# Changes to a minibinder against a Micromonosporaceae PH domain-containing protein

The target was a PH domain-containing protein from Micromonosporaceae.

Target sequence, possibly a single domain of the protein: MATVTVTGDLIDIRFSGWERLWTGRERFALPTGAVRHAAGVPDPLRLARGARRGYAVSGFAKIGVWGLFGGPRQLVAARRGEPGLHLVLDRAAAGGEFDEVVLSTPAGPALAEAIGRATAAGA

Starting binder sequence: SNYRNAVRRQAQKVKAFARKLGANFSFGIAADEDEEAVEFDLPVEAILFPMIEAMSMMKDYAKNDPEKYAEAARILRDMKALQ

Modelled complex:
Amino acid sequence: MATVTVTGDLIDIRFSGWERLWTGRERFALPTGAVRHAAGVPDPLRLARGARRGYAVSGFAKIGVWGLFGGPRQLVAARRGEPGLHLVLDRAAAGGEFDEVVLSTPAGPALAEAIGRATAAGA
Amino acid sequence: SNYRNAVRRQAQKVKAFARKLGANFSFGIAADEDEEAVEFDLPVEAILFPMIEAMSMMKDYAKNDPEKYAEAARILRDMKALQ
Repeated sequence: MATVTVTGDLIDIRFSGWERLWTGRERFALPTGAVRHAAGVPDPLRLARGARRGYAVSGFAKIGVWGLFGGPRQLVAARRGEPGLHLVLDRAAAGGEFDEVVLSTPAGPALAEAIGRATAAGA
Repeated sequence: SNYRNAVRRQAQKVKAFARKLGANFSFGIAADEDEEAVEFDLPVEAILFPMIEAMSMMKDYAKNDPEKYAEAARILRDMKALQ
């Protein structure tokens, strides 16, 4: 299960266990200034779209990278039955790899608010 | 090896069971939701551990269907024995 922490102007996302084998990393960190939009979402599974390199069970779980050949390139770790966090990114400012992050996390709404506050403070 | 082959056999059972629930189970590269994935040469753990988690979720989903629940429990037990 991915964990998200927001400390000052840094968003730190860590993938645990076998998740990192599909996401290709243990950690994805970005400045809050790289976030164009952050939202808590009720069903993060629905946000993952397009061609993928990943692990998927329809309606239950999606882990990996979506949008490989068109549309937004998404870093995804999403599961059934949990609310989540959706981040829309400035790709270059976020390290050049991803346009979006889609995660299941119970704290998604609170994290979206914290990221929004941090982005406003830094502006 | 016998271990890799055993994990692959469980993957087929997981795939078949998912289809009974109307779900598609896949790992690797796929062009869209319904396309068969092209698999990578990944560590067996990258396949086995997500399958155990997925079967646990599908078993819970099937909790009101005794036949499917029992089938899922058997598949999950067999996979955990491979750990």

All structures and binding outcomes below were predicted by computation, and none was measured.

## Round 1

With A31H+Y61W, the binder ended up with far worse predicted binding than the starting design. Its loop residue A31 had grazed target G50 and A51, while Y61, in helix 2, had rested against target F60 and R80. Both side chains grew, so crowding was a possible cause, but the variant could not be placed reliably on the target and neither change could be singled out. The starting design was retained.

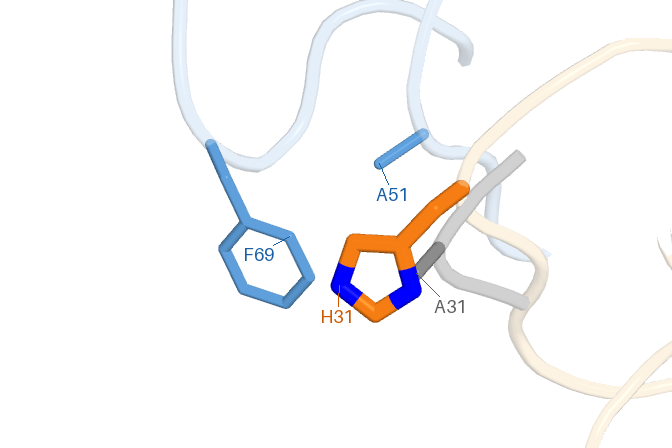
Binder change A31H is shown near target A51 and F69, with the old side chain in gray, the new one in orange and target residues in blue. These views use one predicted model apiece and draw its polar contacts as dashes; a bond that most other predictions lack is treated as absent in the text.

## Round 2

The E53R mutant was classified as affinity-reducing in the prediction. In binder helix 2, E53 had formed a salt bridge with target R79 and leaned on target W18. Arginine gave up both interactions and set a positive charge beside R79, so attraction probably turned into repulsion. Binder A23 also lost touch with target S58. The change was dropped.

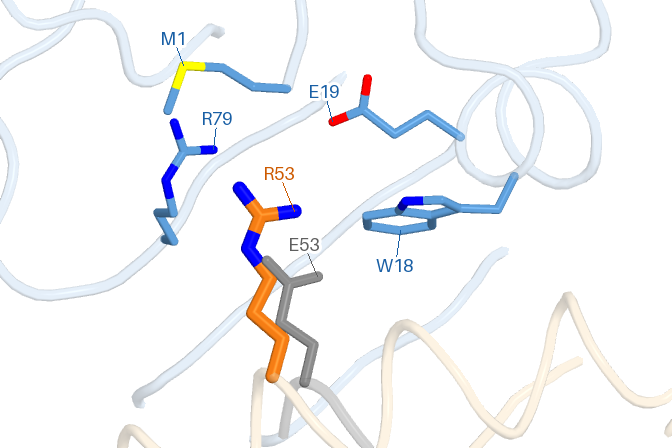
Binder change E53R is shown with target M1, W18, E19 and R79.

## Round 3

Introducing E33V+P50E brought a steep decline in predicted binding. Binder loop residue E33 had made a salt bridge with target K62. P50, in binder helix 2, had nestled against target W18 and Y55, with a backbone hydrogen bond to the latter. No dependable bound arrangement emerged for the variant. Removing the charge pair or placing a carboxylate among aromatic rings could each have been costly, and both changes were discarded.

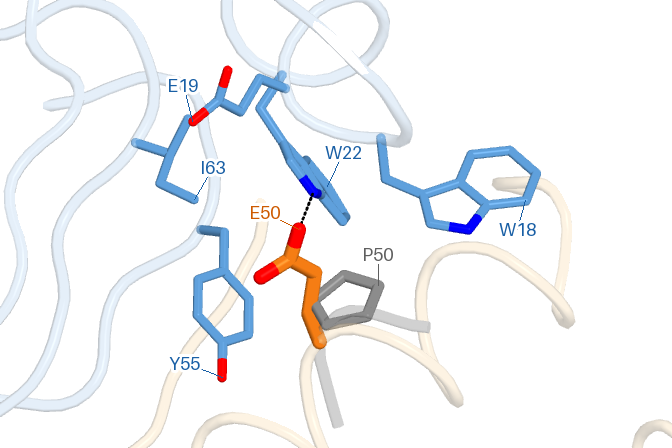
Binder change P50E is shown with target W18, E19, W22, Y55 and I63.

## Round 4

The F40E substitution enhanced predicted affinity for the target. Binder F40, in a loop, had lain against target R53. The glutamate held no persistent contact in this model, although binder A31 gained a backbone hydrogen bond with target A51. An acidic group may have suited the neighborhood of an arginine better than a large ring did, but no direct pairing appeared here. The variant became the best design so far.

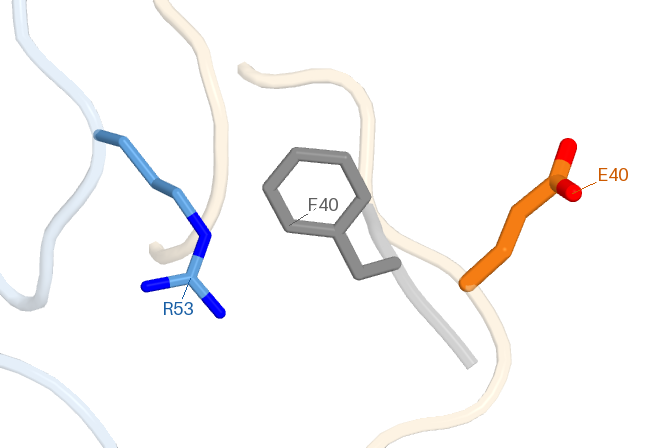
Binder change F40E is shown with target R53.

## Round 5

For modelled binding to the target, M51L was very harmful. Methionine and leucine at this position in binder helix 2 both only brushed target Y55, so the contacts did not explain the loss. The branched leucine may have fitted less well within the binder itself. M51 was kept.

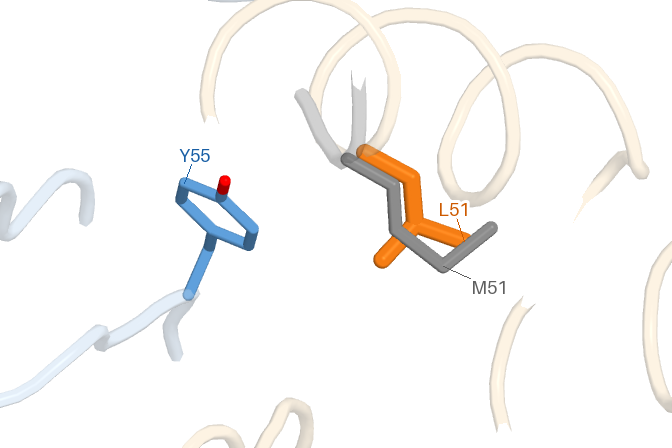
Binder change M51L is shown with target Y55.

## Round 6

Where N64D was made, the binder's computed affinity climbed. This loop position had no lasting contact with the target before or after. Elsewhere, binder P43 settled against target L21, and the backbone bond between binder A31 and target A51 disappeared. Any benefit was presumably indirect, through loop shape or overall charge. N64D joined F40E in the best design so far.

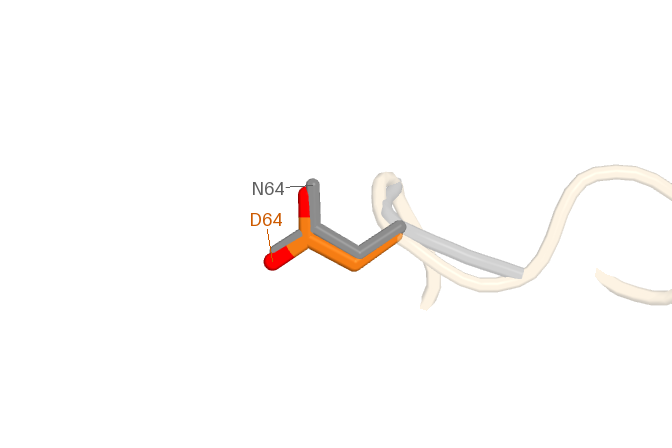
Binder change N64D is shown, with no target residue near enough to draw.

## Round 7

As for I29E+M58L, the binder was predicted to bind far worse than the best design so far. Its loop residue I29 had rested on target R53, and M58, in helix 2, on target F60. The variant had no trustworthy placement, leaving its contacts unknown and the two effects inseparable. Offering glutamate to a nearby arginine was evidently not enough to make the pair favorable, and neither change was kept.

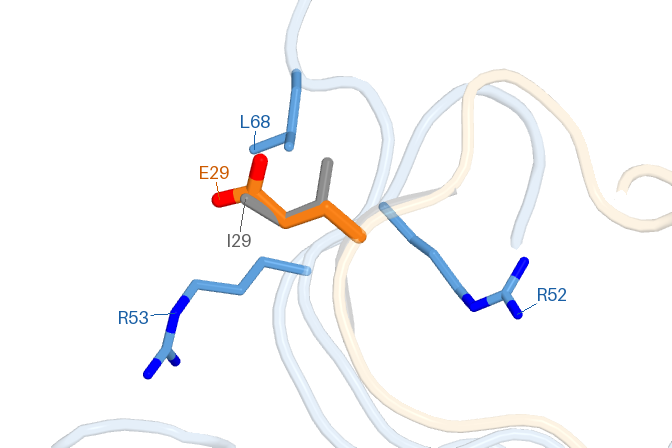
Binder change I29E is shown with target R52, R53 and L68.

## Round 8

The prediction classified the E40V+A54T mutant as strongly affinity-enhancing. In the best design so far, binder E40 had by now come to lie against target R53 and form a salt bridge with it. Valine exchanged this for nonpolar contact with target W22. In binder helix 2, A54 had scarcely reached target Y55 and V57, whereas threonine pressed against both and hydrogen-bonded to Y55.

Binder M51 also gained packing against target Y55, and binder A31 recovered its backbone bond with target A51. With both a methyl and a hydroxyl, threonine plausibly suited a greasy patch bearing a polar tyrosine tip, though the gain could not be divided between the changes. Both were carried forward alongside N64D.

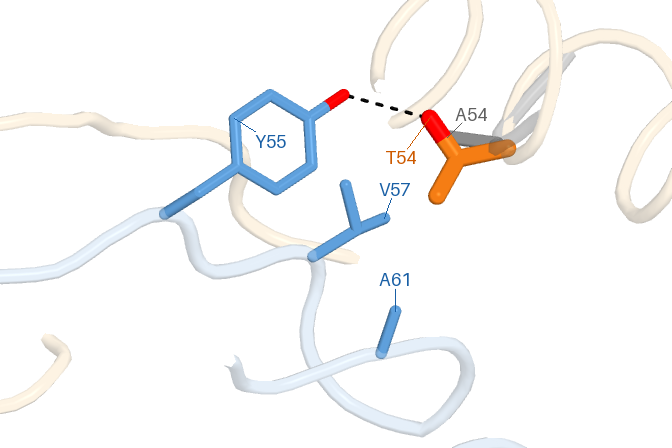
Binder change A54T is shown with target Y55, V57 and A61.

## Round 9

Introducing F27N+E45A gave no real shift in predicted binding. F27, on the binder's strand, had touched target W22 and Y55, while asparagine reached only W22. Binder position 45, in helix 2, stayed marginal, skimming target W18 as glutamate and both W18 and L21 as alanine.

Binder S26, A31 and M51 lost backbone hydrogen bonds to the target, and binder D32 gained one to target R52. Either the ring was dispensable or E45A offset its removal. The pair was not adopted.

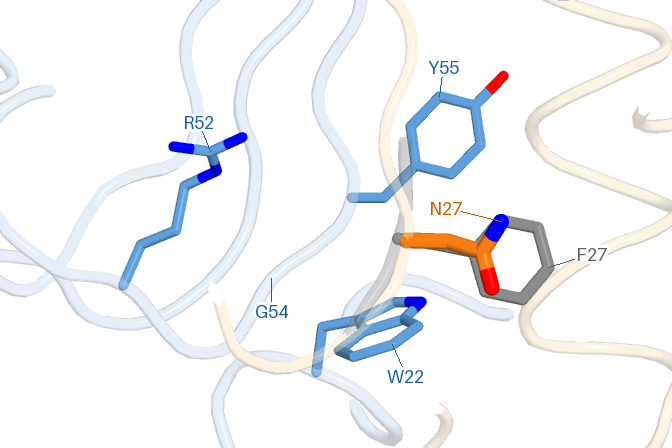
Binder change F27N is shown with target W22, R52, G54 and Y55.

## Round 10

The F25M substitution was roughly neutral with respect to computed affinity. On the binder's strand, methionine covered target Y55 and V57 as phenylalanine had, suggesting that nonpolar bulk mattered more than aromaticity. A backbone hydrogen bond to target R52 passed from binder S26 to D32, and the one from binder M51 to target Y55 lapsed. F25 stayed.

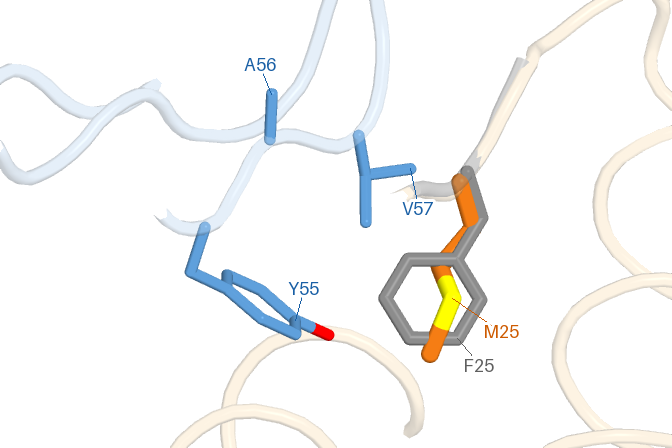
Binder change F25M is shown with target Y55, A56 and V57.

## Round 11

For predicted binding, A18L was harmful. A18, in binder helix 1, had made no regular contact with the target, and leucine extended to target V57. New hydrogen bonds linked binder D32 to target R52 and binder E53 to target W18. However, binder M51 lost both its packing and its backbone bond with target Y55, and binder S26 lost its backbone bond to R52. The added bulk may have disturbed the seating of helix 2. The change was rejected.

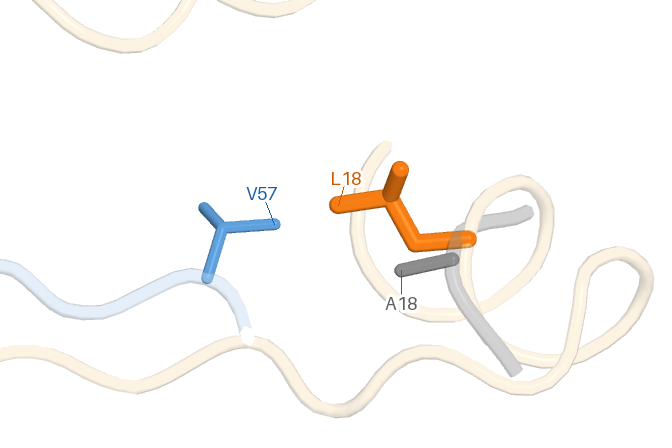
Binder change A18L is shown with target V57.

## Round 12

Where F49L was made, modelled affinity was preserved. Leucine in binder helix 2 lay against target W18 as the phenyl ring had, so contact between two rings seemed unnecessary there. Binder E53 lost its packing against target R79 but held on to the salt bridge. The best design so far was unchanged.

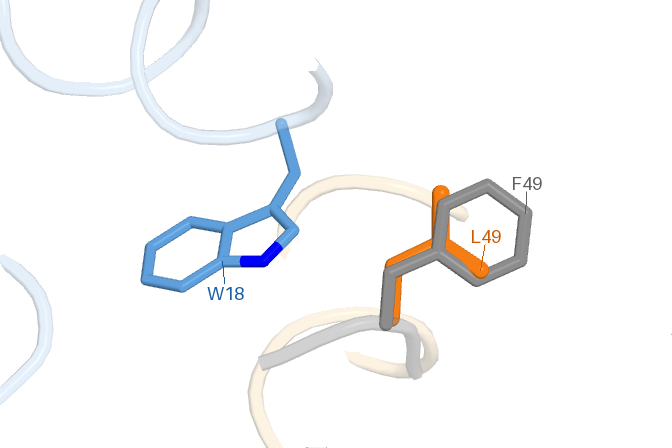
Binder change F49L is shown with target W18.

## Round 13

With M58L alone, the binder ended up with far weaker predicted binding. Both side chains reached from binder helix 2 to target F60. The only lost contact was the backbone bond from binder S26 to target R52, which neutral variants had also lacked, so the contacts did not account for the drop. Methionine's longer, flexible chain may have fitted in a way leucine could not. This change could have sufficed for the decline in round 7, and M58 was retained.

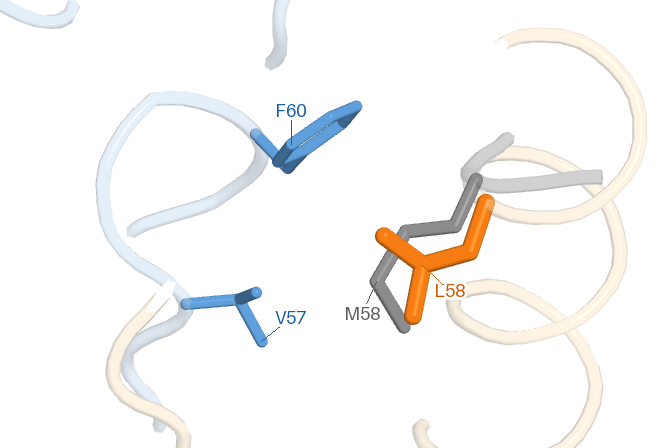
Binder change M58L is shown with target V57 and F60.

## Round 14

The F49S mutant was classified as affinity-neutral in the prediction. Even a small polar serine at this position in binder helix 2 remained against target W18, while binder A30 ceased to pack against target R52. Together with F49L, this suggested that the side chain at binder position 49 contributed little. The change was not taken forward.

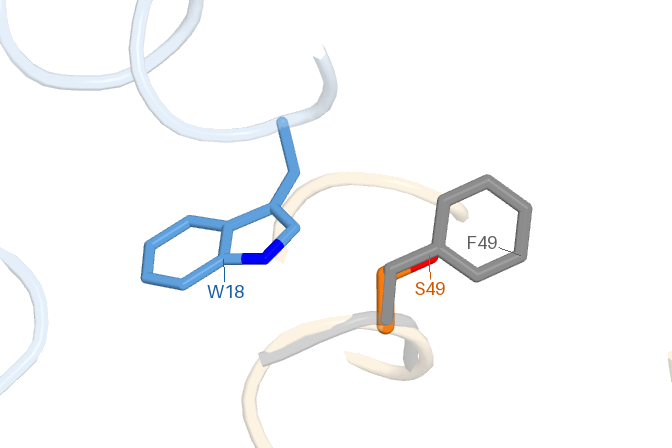
Binder change F49S is shown with target W18.

## Round 15

Introducing F27I produced a decline in expected binding. Isoleucine on the binder's strand still met target W22 and Y55, but nearby contacts shifted. Target R52 lost its backbone bond from binder S26 and its packing with binder A30, while gaining a bond from binder D32. Binder E33 stopped leaning on target S58.

Since asparagine had been tolerated here alongside E45A, an awkward fit of isoleucine's branch close to the backbone was a plausible reading, and loss of the ring need not have been the cause. F27 was kept.

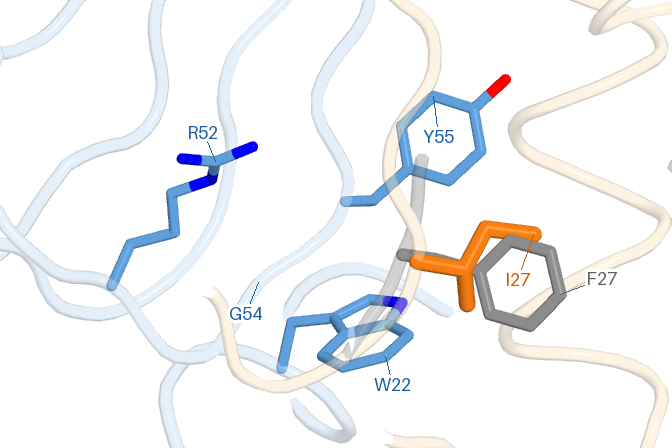
Binder change F27I is shown with target W22, R52, G54 and Y55.

## Round 16

The F25L substitution had essentially no effect on predicted affinity. Leucine maintained the binder strand's contact with target Y55 and V57, supporting the idea that several sizeable nonpolar side chains could serve. Packing against target S58 shifted from binder E33 to A23, and the backbone bond to target R52 again moved from binder S26 to D32. The best design so far stood.

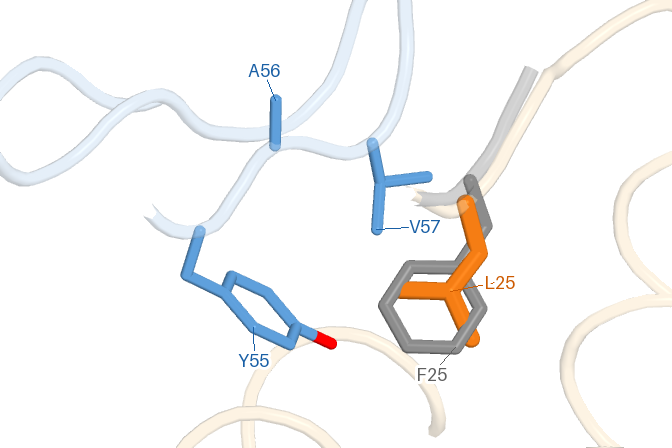
Binder change F25L is shown with target Y55, A56 and V57.

## Round 17

For computed binding to the target, A30L was inconsequential. This binder loop position kept its packing and its backbone pairing with target R52, the latter needing no particular side chain. Binder A31 gained contact with target F69, binder L42 with target L21, and binder E33 formed a salt bridge with R52. Those gains may have been offset by the loss of backbone bonds from binder S26 and A31, and of E33's packing against target S58. A30 remained.

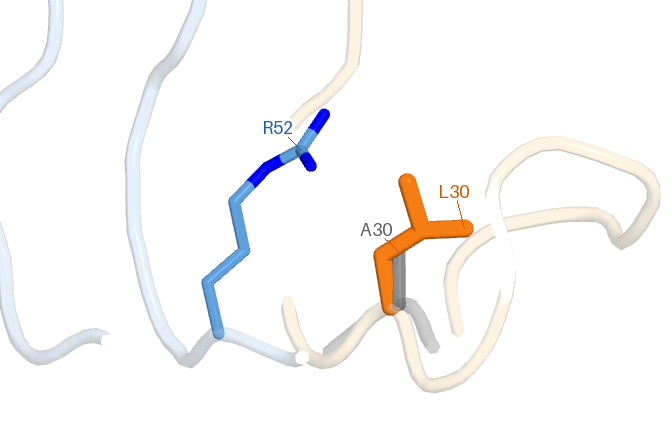
Binder change A30L is shown with target R52.

## Round 18

Where S26I was made, predicted affinity fell sharply. S26, on the binder's strand, had hydrogen-bonded to target R52 through both side chain and backbone, and had paired with the backbone of target A56. Isoleucine preserved the pairing but merely lay against R52. Packing between binder A30 and R52, and between binder P43 and target L21, also vanished.

The backbone bond to R52 had been lost harmlessly before, so the missing hydroxyl or the bulk replacing it was the likelier cause. The change was discarded.

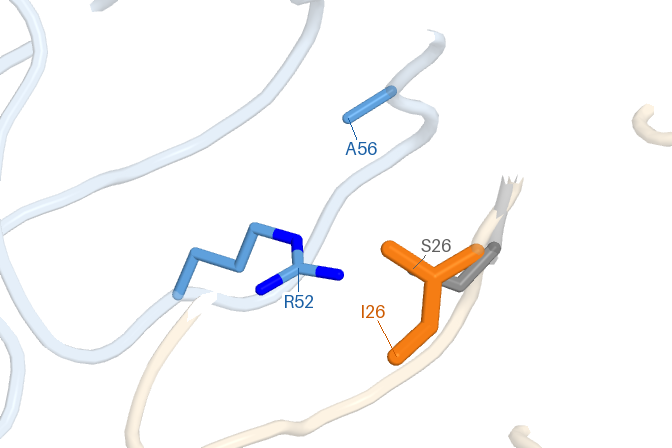
Binder change S26I is shown with target R52 and A56.

## Round 19

As for N24Q+P50I, the binder ended up binding worse in the prediction. Glutamine at binder loop position 24 maintained the backbone bonds with target S58. In binder helix 2, isoleucine touched target W18 and W22 but gave up proline's packing and backbone bond with target Y55.

Binder V40 and L42 also came away from W22, although binder E53 gained contact with W18 and binder M57 with target V57 and A61. This suggested a less favorable seating of the helix, but P50I was not tested alone. Neither change was kept.

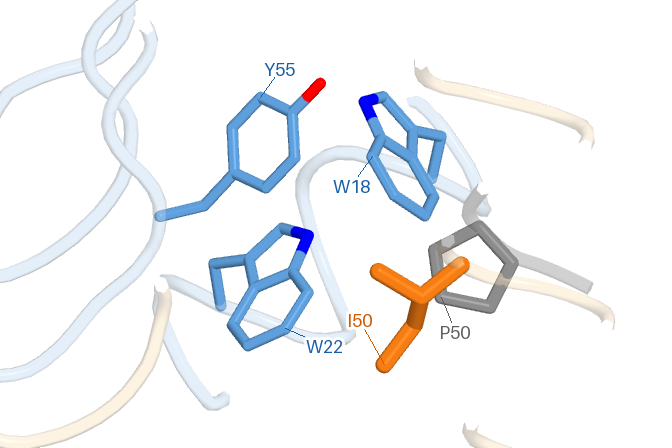
Binder change P50I is shown with target W18, W22 and Y55, with the old binder superimposed on the new pose.

## The resulting design

The best design overall came from round 8. It differed from the start by F40V+A54T+N64D and was predicted to bind far better, with a confidently modelled interface.

Final binder sequence: SNYRNAVRRQAQKVKAFARKLGANFSFGIAADEDEEAVEVDLPVEAILFPMIETMSMMKDYAKDDPEKYAEAARILRDMKALQ

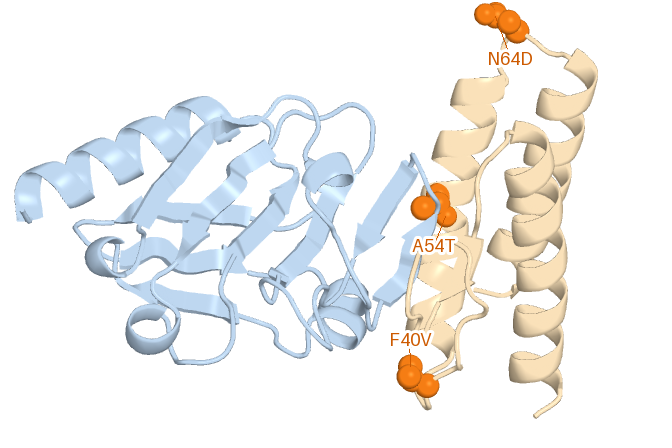
The whole final complex is shown with the target in pale blue, the binder in pale orange and the side chains that differ from the start as orange spheres.

## What the predictions favored for this target

The predictions favored a binder whose strand and flanking loops, from N24 to A31, paired backbone to backbone with the target between A51 and S58. Within that stretch, binder position 26 did much better as a small serine bonding to target R52 than as isoleucine. Binder position 25 accepted phenylalanine, methionine or leucine over target Y55 and V57, while position 27 preferred phenylalanine to isoleucine against target W22 and Y55.

Binder helix 2 and the loop before it covered the target's aromatic residues. The favored arrangement placed binder P50, M51 and T54 around target Y55, binder V40 against target W22, and binder M57, M58 and Y61 against target F60. V40 and T54 were supported only as a pair. An acidic side chain was favored at binder position 53, opposite target R79, and aspartate helped at binder position 64 without a direct contact. Binder positions 30 and 49 tolerated the replacements tried.

In the binder, the predictions argued against leucine in place of M51 or M58, a positive charge at 53, and extra bulk at 18. Replacing P50 was also disfavored, as were A31H+Y61W and the pair containing I29E, though all of that evidence came from combined changes. Keeping or adding contacts did not guarantee better predicted binding, and some of the largest losses followed seemingly conservative swaps of methionine for leucine.